Biochemist: The target is a bacterial four-helix bundle protein: MDLVEMVYRLTEELPASERWGLTSQMRKAAVSVPSNIAEGYGRKATGEYRHHLSIGRASLLELETQVILSQRLGYFRQGEVDAVLNQVQDISKMLSSLVSKLR

The starting nanobody, numbered sequentially along its chain, is: QVQLQESGGGLVQPGGSLRLSCAASGDISSILGVGWYRQSPGKQRELVATIFDGGFTLHVYSVKGRFTISRENAKNAWYLQMNSLKPEDTGVYYCHAKRYSGEESWGQGTQVTVSS

Backbone model:
């Protein structure tokens, strides 16, 4: 299951009062990750790869913060939070490696 | 430069499987990503899946869960495992590599035909 699917399922556990808050923000951040990776890969200019990958990594950090906050507020079951955070960390490490190899 | 050679295409029935291979030669140490594209008759070439340096993969929605891109470092080879094939998957499949420099390389393509 990819990160976007995990986040959409996880945010279904958020209360309706968060529909326009955490639910919307977490889903937007999750979608931004693969969108920027794909966009950067499709660009011909090498400088644009680095830019898009950096945006994707920033979105992962935003998502991480939002997941941790939501857990501290008591919204999530422990097991699904751990899986999402592990995926976020793995993708973040990969993106950092790619960015460091780009000029 | 990177030179790419595809293999593994063929004729298969709906629901069947094929494994495409892409062998690379030349300066492969600077590859940012390897992808598979396909071109159906009368259509433009479209991305199917990409694997990045470091192992991250992306698959387009129409093949997610059915196709898997992978790499074998020891052989400088990349694979596209295609399961649950449908007639709409018919086309010429191209291996593509992009280097960190931005240089792109294409294979010559391998035909995949899914029909009864």

Structural biologist: All the structures and binding effects here are computed predictions, not measurements.

Biochemist: Is changing the binder's Gly33 to Arg and Thr50 to Ala an upgrade?

Structural biologist: No, it's predicted to be a large downgrade, with no reliable binding pose. Gly33 in CDR1 grazes the target's Tyr41, and Thr50 in CDR2 rests against it. Arginine may be too bulky there, or alanine may remove useful support. The starting design remains our reference.

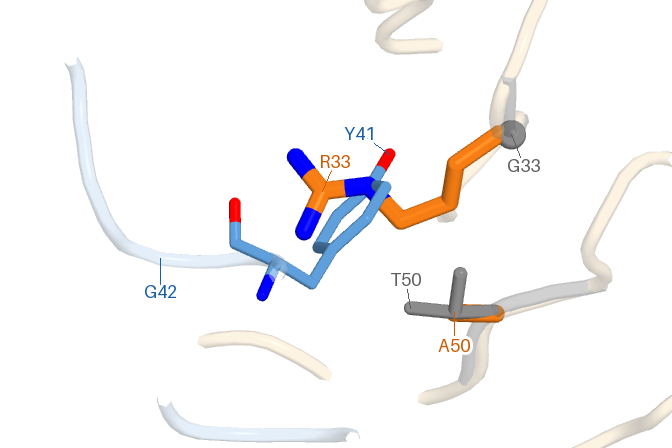
Gly33 to Arg and Thr50 to Ala, overlaid on the earlier pose near Tyr41 and Gly42, with old side chains gray, new ones orange and target residues blue. Each close-up shows one of several predicted models, with close polar atoms joined by dashes; the text counts only contacts that most of the models share.

Biochemist: If you tried Phe52 to Met and Phe56 to Tyr in CDR2, what would you anticipate?

Structural biologist: A predicted improvement, so this becomes the reference. Met52 keeps phenylalanine's contacts with the target's Ile37, Tyr41 and Leu98 and adds Tyr49, perhaps through its flexibility. Tyr56 covers the same greasy patch as before: Ile37, Ile91 and Met94. The target's Tyr41 loses the binder's Thr50, but gains packing from Tyr37 and a hydrogen bond from Gly35's backbone.

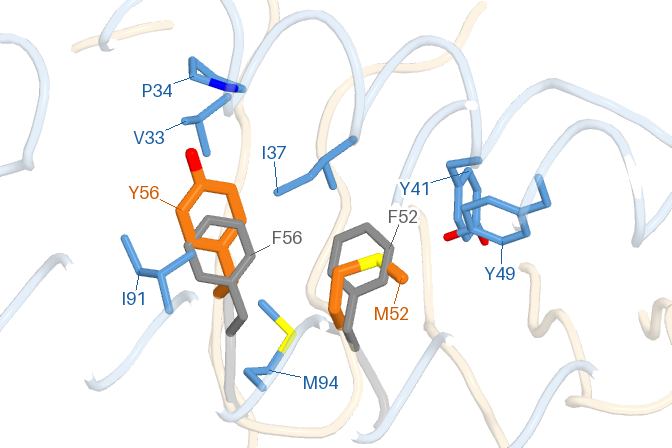
Phe52 to Met and Phe56 to Tyr, with target residues including Ile37, Tyr41, Tyr49 and Met94.

Biochemist: Is binding gained or reduced with Leu58 to Ile and Arg99 to Thr?

Structural biologist: Gained, in the prediction, and both carry forward. Ile58 in CDR2 meets the target's Pro34, Ile37 and Ala38, just as leucine does. Position 99 in CDR3 makes no lasting contact either way, so the contacts don't explain the gain.

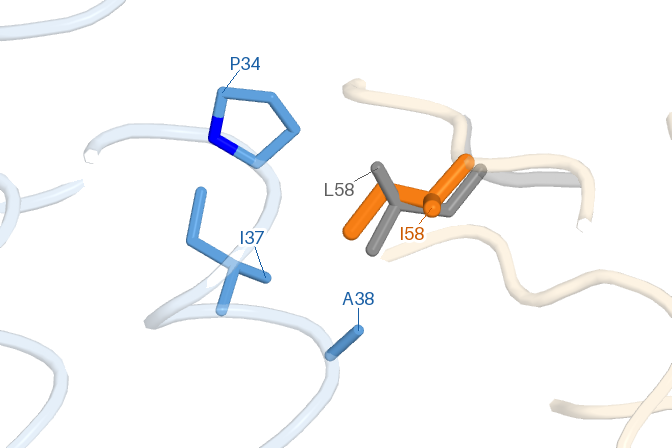
Leu58 to Ile beside the target's Pro34, Ile37 and Ala38.

Biochemist: Is Gly33 to Ala with Tyr100 to Asp an upgrade?

Structural biologist: Yes, a predicted upgrade and our new reference. Alanine's methyl turns a glancing touch on the target's Tyr41 into packing. In CDR3, Tyr100 lies against the target's Leu98, Lys101 and Leu102, whereas Asp100 binds Arg103 through a salt bridge and a backbone hydrogen bond. An acid plausibly suits that basic tail, though either mutation could drive the gain. The binder's Leu32 and Met52 leave Tyr49 and pick up Lys101 and Leu95, respectively, while Ile58 loses Ala38.

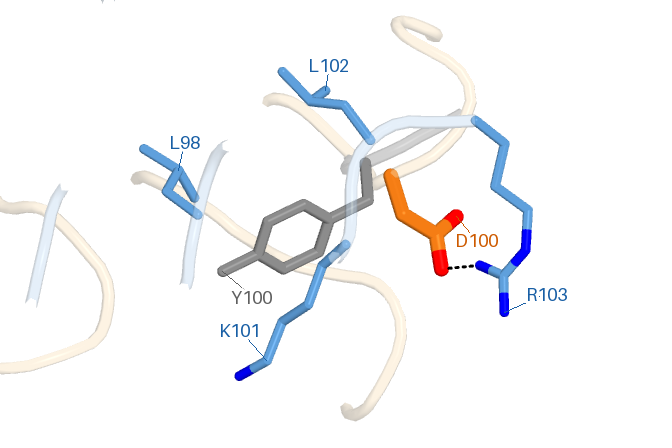
Tyr100 to Asp near the target's Leu98, Lys101, Leu102 and Arg103.

Biochemist: What would you expect from Gly54 to Ile with Glu104 to Gln?

Structural biologist: A steep predicted decline, so we keep the reference. Both residues initially just brush the target. Ile54 in CDR2 now packs against Met94, and Gln104 in CDR3 hydrogen-bonds to Lys44's backbone. Added contacts don't explain a loss, but the loop may need glycine's backbone freedom.

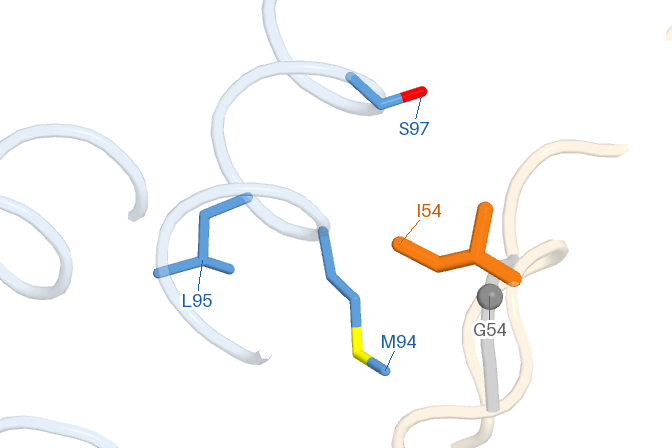
Gly54 to Ile near the target's Met94, Leu95 and Ser97.

Biochemist: Is binding gained or reduced with Ser101 to Asp and Glu104 to Gln?

Structural biologist: Neither; predicted binding is about unchanged, and the reference stays. Position 101 in CDR3 goes from skimming the target's Thr46 to skimming Arg103, and position 104 remains at the fringe near Lys44. Such loose contacts probably tolerate changes in charge, which casts suspicion on Ile54 in the previous mutant.

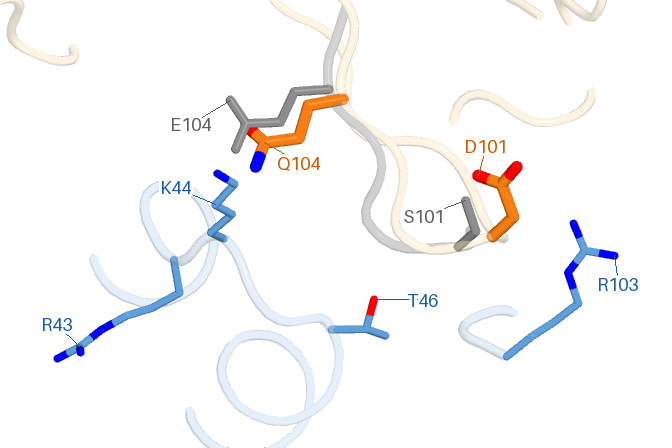
Ser101 to Asp and Glu104 to Gln near the target's Arg43, Lys44, Thr46 and Arg103.

Biochemist: Is Met52 to Phe with Glu104 to Gln an upgrade?

Structural biologist: No, a large computed downgrade, and we drop it. Phe52 keeps the target's Ile37 and Leu98 but trades Leu95 for Tyr41 and Met94, while Ile58 regains Ala38. Gln104 stays peripheral. It appears harmless in the previous mutant, so I suspect the ring fits poorly with these particular neighbors, although the contacts don't show why.

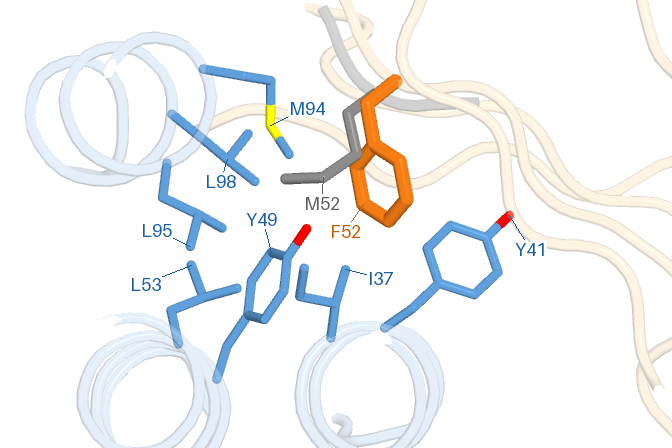
Met52 to Phe among target residues including Ile37, Tyr41, Met94, Leu95 and Leu98.

Biochemist: And if you tried Gly54 to Ile with Ser101 to Asp?

Structural biologist: I'd expect a sharp decline, leaving the reference in place. Ile54 again presses on the target's Met94, while position 101 still only brushes Thr46. Isoleucine has now fared badly with two partners that are tolerated together, so it is the likely cause, perhaps by straining CDR2.

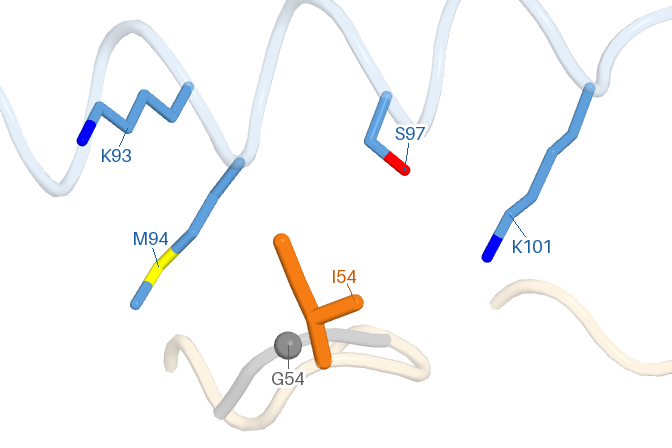
Gly54 to Ile near the target's Lys93, Met94, Ser97 and Lys101.

Biochemist: Is binding gained or reduced with Leu32 to Asp and Gly54 to Ile?

Structural biologist: Greatly reduced in the prediction, with no dependable pose, so neither is kept. Leu32 in CDR1 normally sits against the target's Leu98, Lys101 and Leu102, and Gly54 lies near Met94. Ile54 could account for the loss alone, so this says little about aspartate.

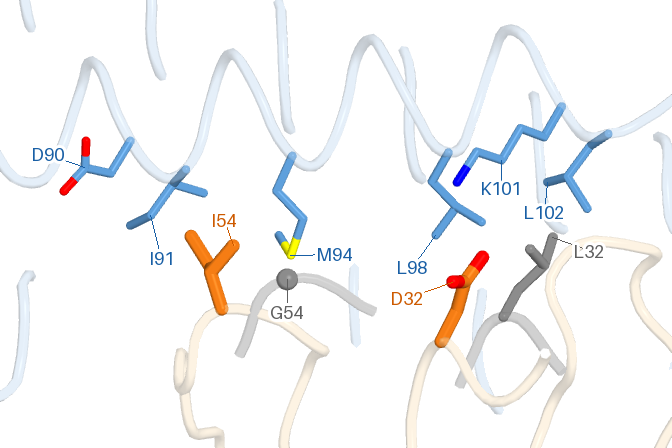
Leu32 to Asp and Gly54 to Ile, with target residues including Met94, Leu98, Lys101 and Leu102.

Biochemist: Is Leu32 to His with Thr99 to Ser an upgrade?

Structural biologist: No, a predicted downgrade, so the reference holds. His32 keeps the target's Leu98 and packs and hydrogen-bonds with Tyr49, but leaves Lys101 and Leu102. Position 99 only grazes Leu102 either way. The binder's Met52 also loses Leu95, and Asp100 loses its backbone bond to Arg103. Loosening the hold on the target's C-terminal end may outweigh the new bond.

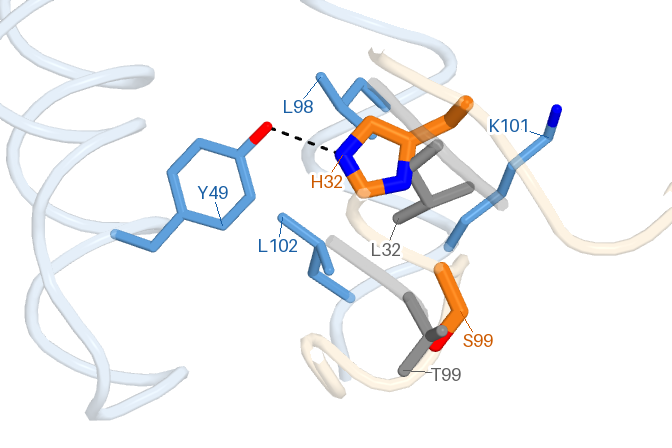
Leu32 to His and Thr99 to Ser near the target's Tyr49, Leu98, Lys101 and Leu102.

Biochemist: What would you anticipate from Ala33 to Leu and Val34 to Ile in CDR1?

Structural biologist: A large predicted decline with no convincing pose, so we discard it. Ala33 sits against the target's Tyr41, which Val34 hardly reaches. Both replacements add bulk. Together with the arginine mutant, this suggests position 33 has little room, though neither mutant changes it alone.

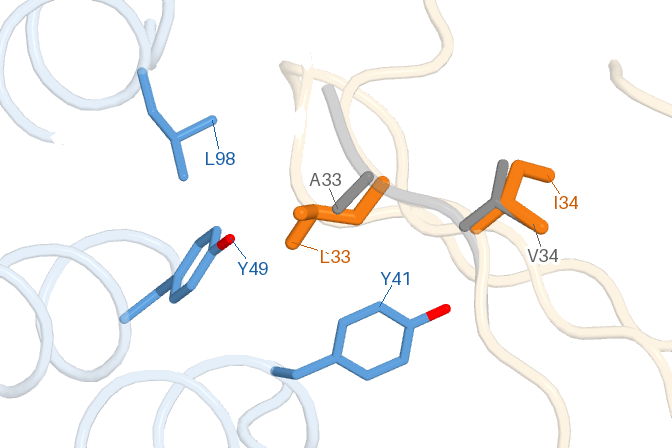
Ala33 to Leu and Val34 to Ile near the target's Tyr41, Tyr49 and Leu98.

Biochemist: Is binding gained or reduced with Met52 to Phe and Asp100 to Tyr?

Structural biologist: Strongly reduced, by prediction, and the reference stands. Phe52 swaps the target's Leu95 for Tyr41. Tyr100 returns to Leu98, Lys101 and Leu102, giving up aspartate's bonds to Arg103. The binder's Leu32 shifts from Lys101 and Leu102 toward Tyr49, and Gly35 loses its bond to Tyr41, though Ile58 regains Ala38. The lost polar contacts may contribute.

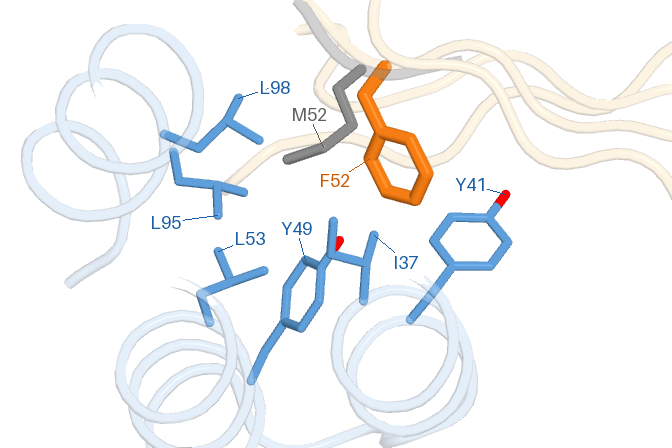
Met52 to Phe among target residues including Ile37, Tyr41, Leu95 and Leu98.

Biochemist: Is Val34 to Trp with Gly35 to Thr an upgrade?

Structural biologist: No, a major predicted downgrade without a trustworthy pose, so neither carries forward. Val34 only skims the target's Tyr41, but Gly35's backbone hydrogen-bonds to it. Larger side chains could block that close approach or disturb the nanobody's fold.

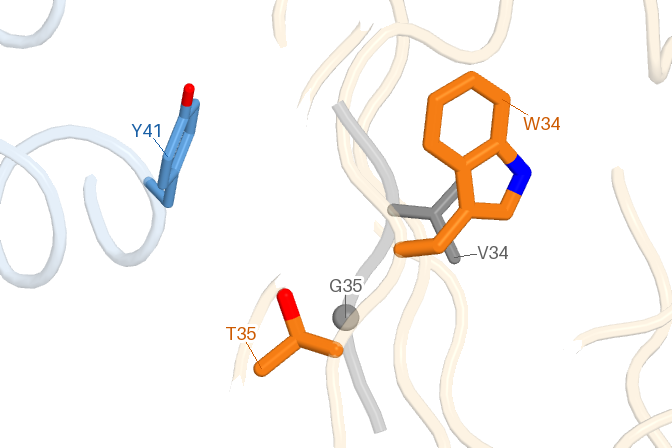
Val34 to Trp and Gly35 to Thr beside the target's Tyr41.

Biochemist: If you tried Leu32 to Val and Gly102 to Ser, what would you expect?

Structural biologist: Essentially no predicted change, so we stay with the reference. The shorter Val32 keeps the target's Leu98 and Lys101 but loses Leu102. In CDR3, Gly102 scarcely meets Lys44 and Thr46, whereas Ser102 packs and hydrogen-bonds with Thr46. The effects may cancel, or both may be small.

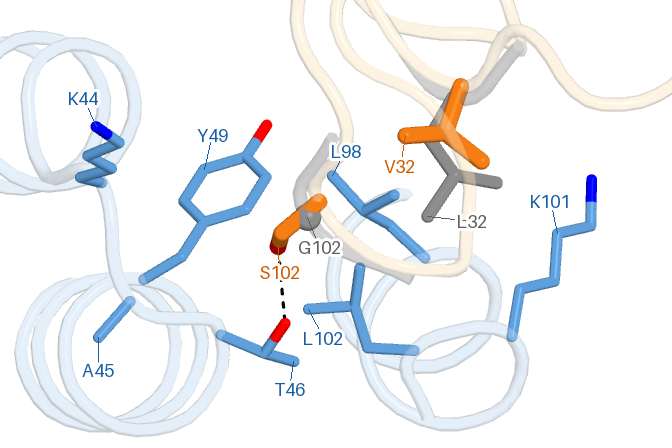
Leu32 to Val and Gly102 to Ser, with target residues including Thr46, Leu98, Lys101 and Leu102.

Biochemist: Is binding gained or reduced with Tyr56 to Ser and Ile58 to Pro?

Structural biologist: Heavily reduced in the model, which gives no credible pose, so both are dropped. Tyr56 and Ile58 together cover the target's Pro34, Ile37, Ile91 and Met94. Serine probably leaves much of that hydrophobic surface bare, and proline may distort the binder's backbone.

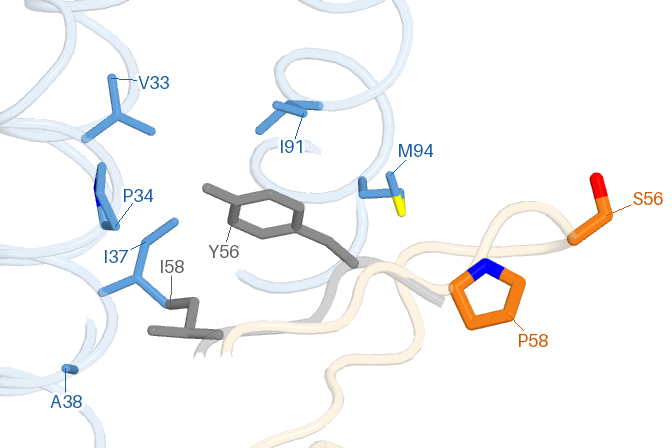
Tyr56 to Ser and Ile58 to Pro, overlaid on the earlier pose near the target's Pro34, Ile37, Ile91 and Met94.

Biochemist: Is Leu32 to Asp with Met52 to Phe an upgrade?

Structural biologist: Yes, a predicted upgrade, and both are kept. Asp32 retains the target's Leu98, loses Leu102 and forms a salt bridge with Lys101, which the binder's Asp53 gives up. Phe52 trades Leu95 for Tyr41 and Met94. Ile58 regains Ala38, and Asp100 now rests on Lys101, while hydrogen bonds from the binder's Lys98 and Asp100 to the backbones of Tyr41 and Arg103 disappear. Restoring Phe52 fares badly alongside Leu32, so its value seems to depend on its neighbors.

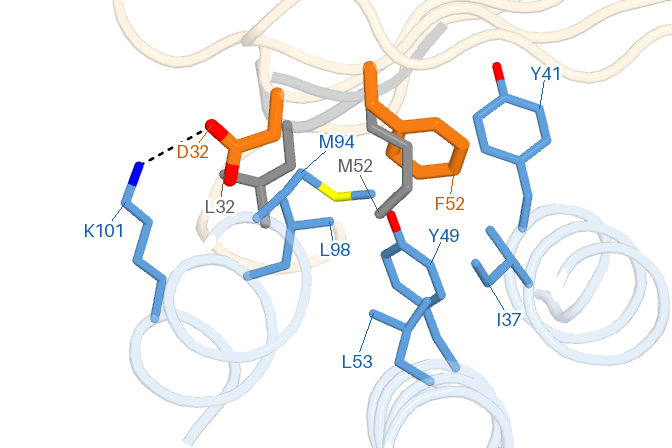
Leu32 to Asp and Met52 to Phe, with target residues including Ile37, Tyr41, Met94, Leu98 and Lys101.

Biochemist: Which design is best overall?

Structural biologist: That last mutant, which has a confidently modelled interface and is predicted to bind far better than the start: QVQLQESGGGLVQPGGSLRLSCAASGDISSIDAVGWYRQSPGKQRELVATIFDGGYTIHVYSVKGRFTISRENAKNAWYLQMNSLKPEDTGVYYCHAKTDSGEESWGQGTQVTVSS

It carries Leu32 to Asp, Gly33 to Ala, Phe56 to Tyr, Leu58 to Ile, Arg99 to Thr and Tyr100 to Asp, with the original Phe52 restored.

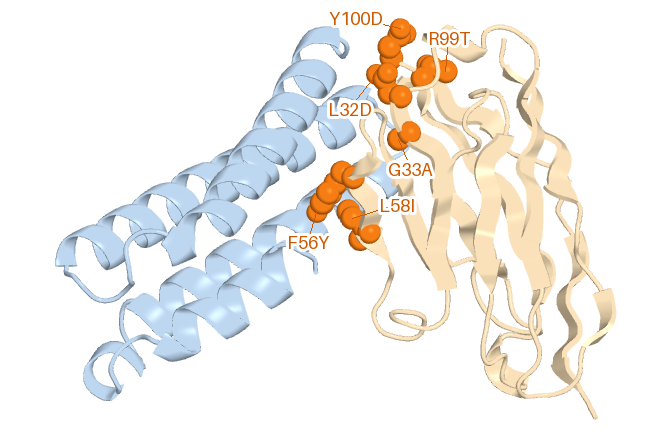
The final complex, with the target pale blue, the binder pale orange and side chains that differ from the start as orange spheres.

Biochemist: So what does this target want from a binder?

Structural biologist: The predictions favor enclosing the target's Tyr41, with small residues at binder positions 33 and 35 and support from Tyr37, Leu47, Thr50, His96 and Lys98. They favor hydrophobic CDR2 side chains over the surface around the target's Ile37, Met94 and Leu98: an aromatic at 56, isoleucine at 58, and at 52 methionine alongside Leu32 or phenylalanine alongside Asp32. Acids at 32 and 100 appear to suit the basic end around the target's Lys101 and Arg103, while the binder's Lys64 pairs with the target's Asp2.

Binder positions 101, 102 and 104 look more forgiving. The predictions argue against adding bulk at 33 through 35, replacing Gly54 with isoleucine, or stripping the hydrophobic cover from 56 and 58.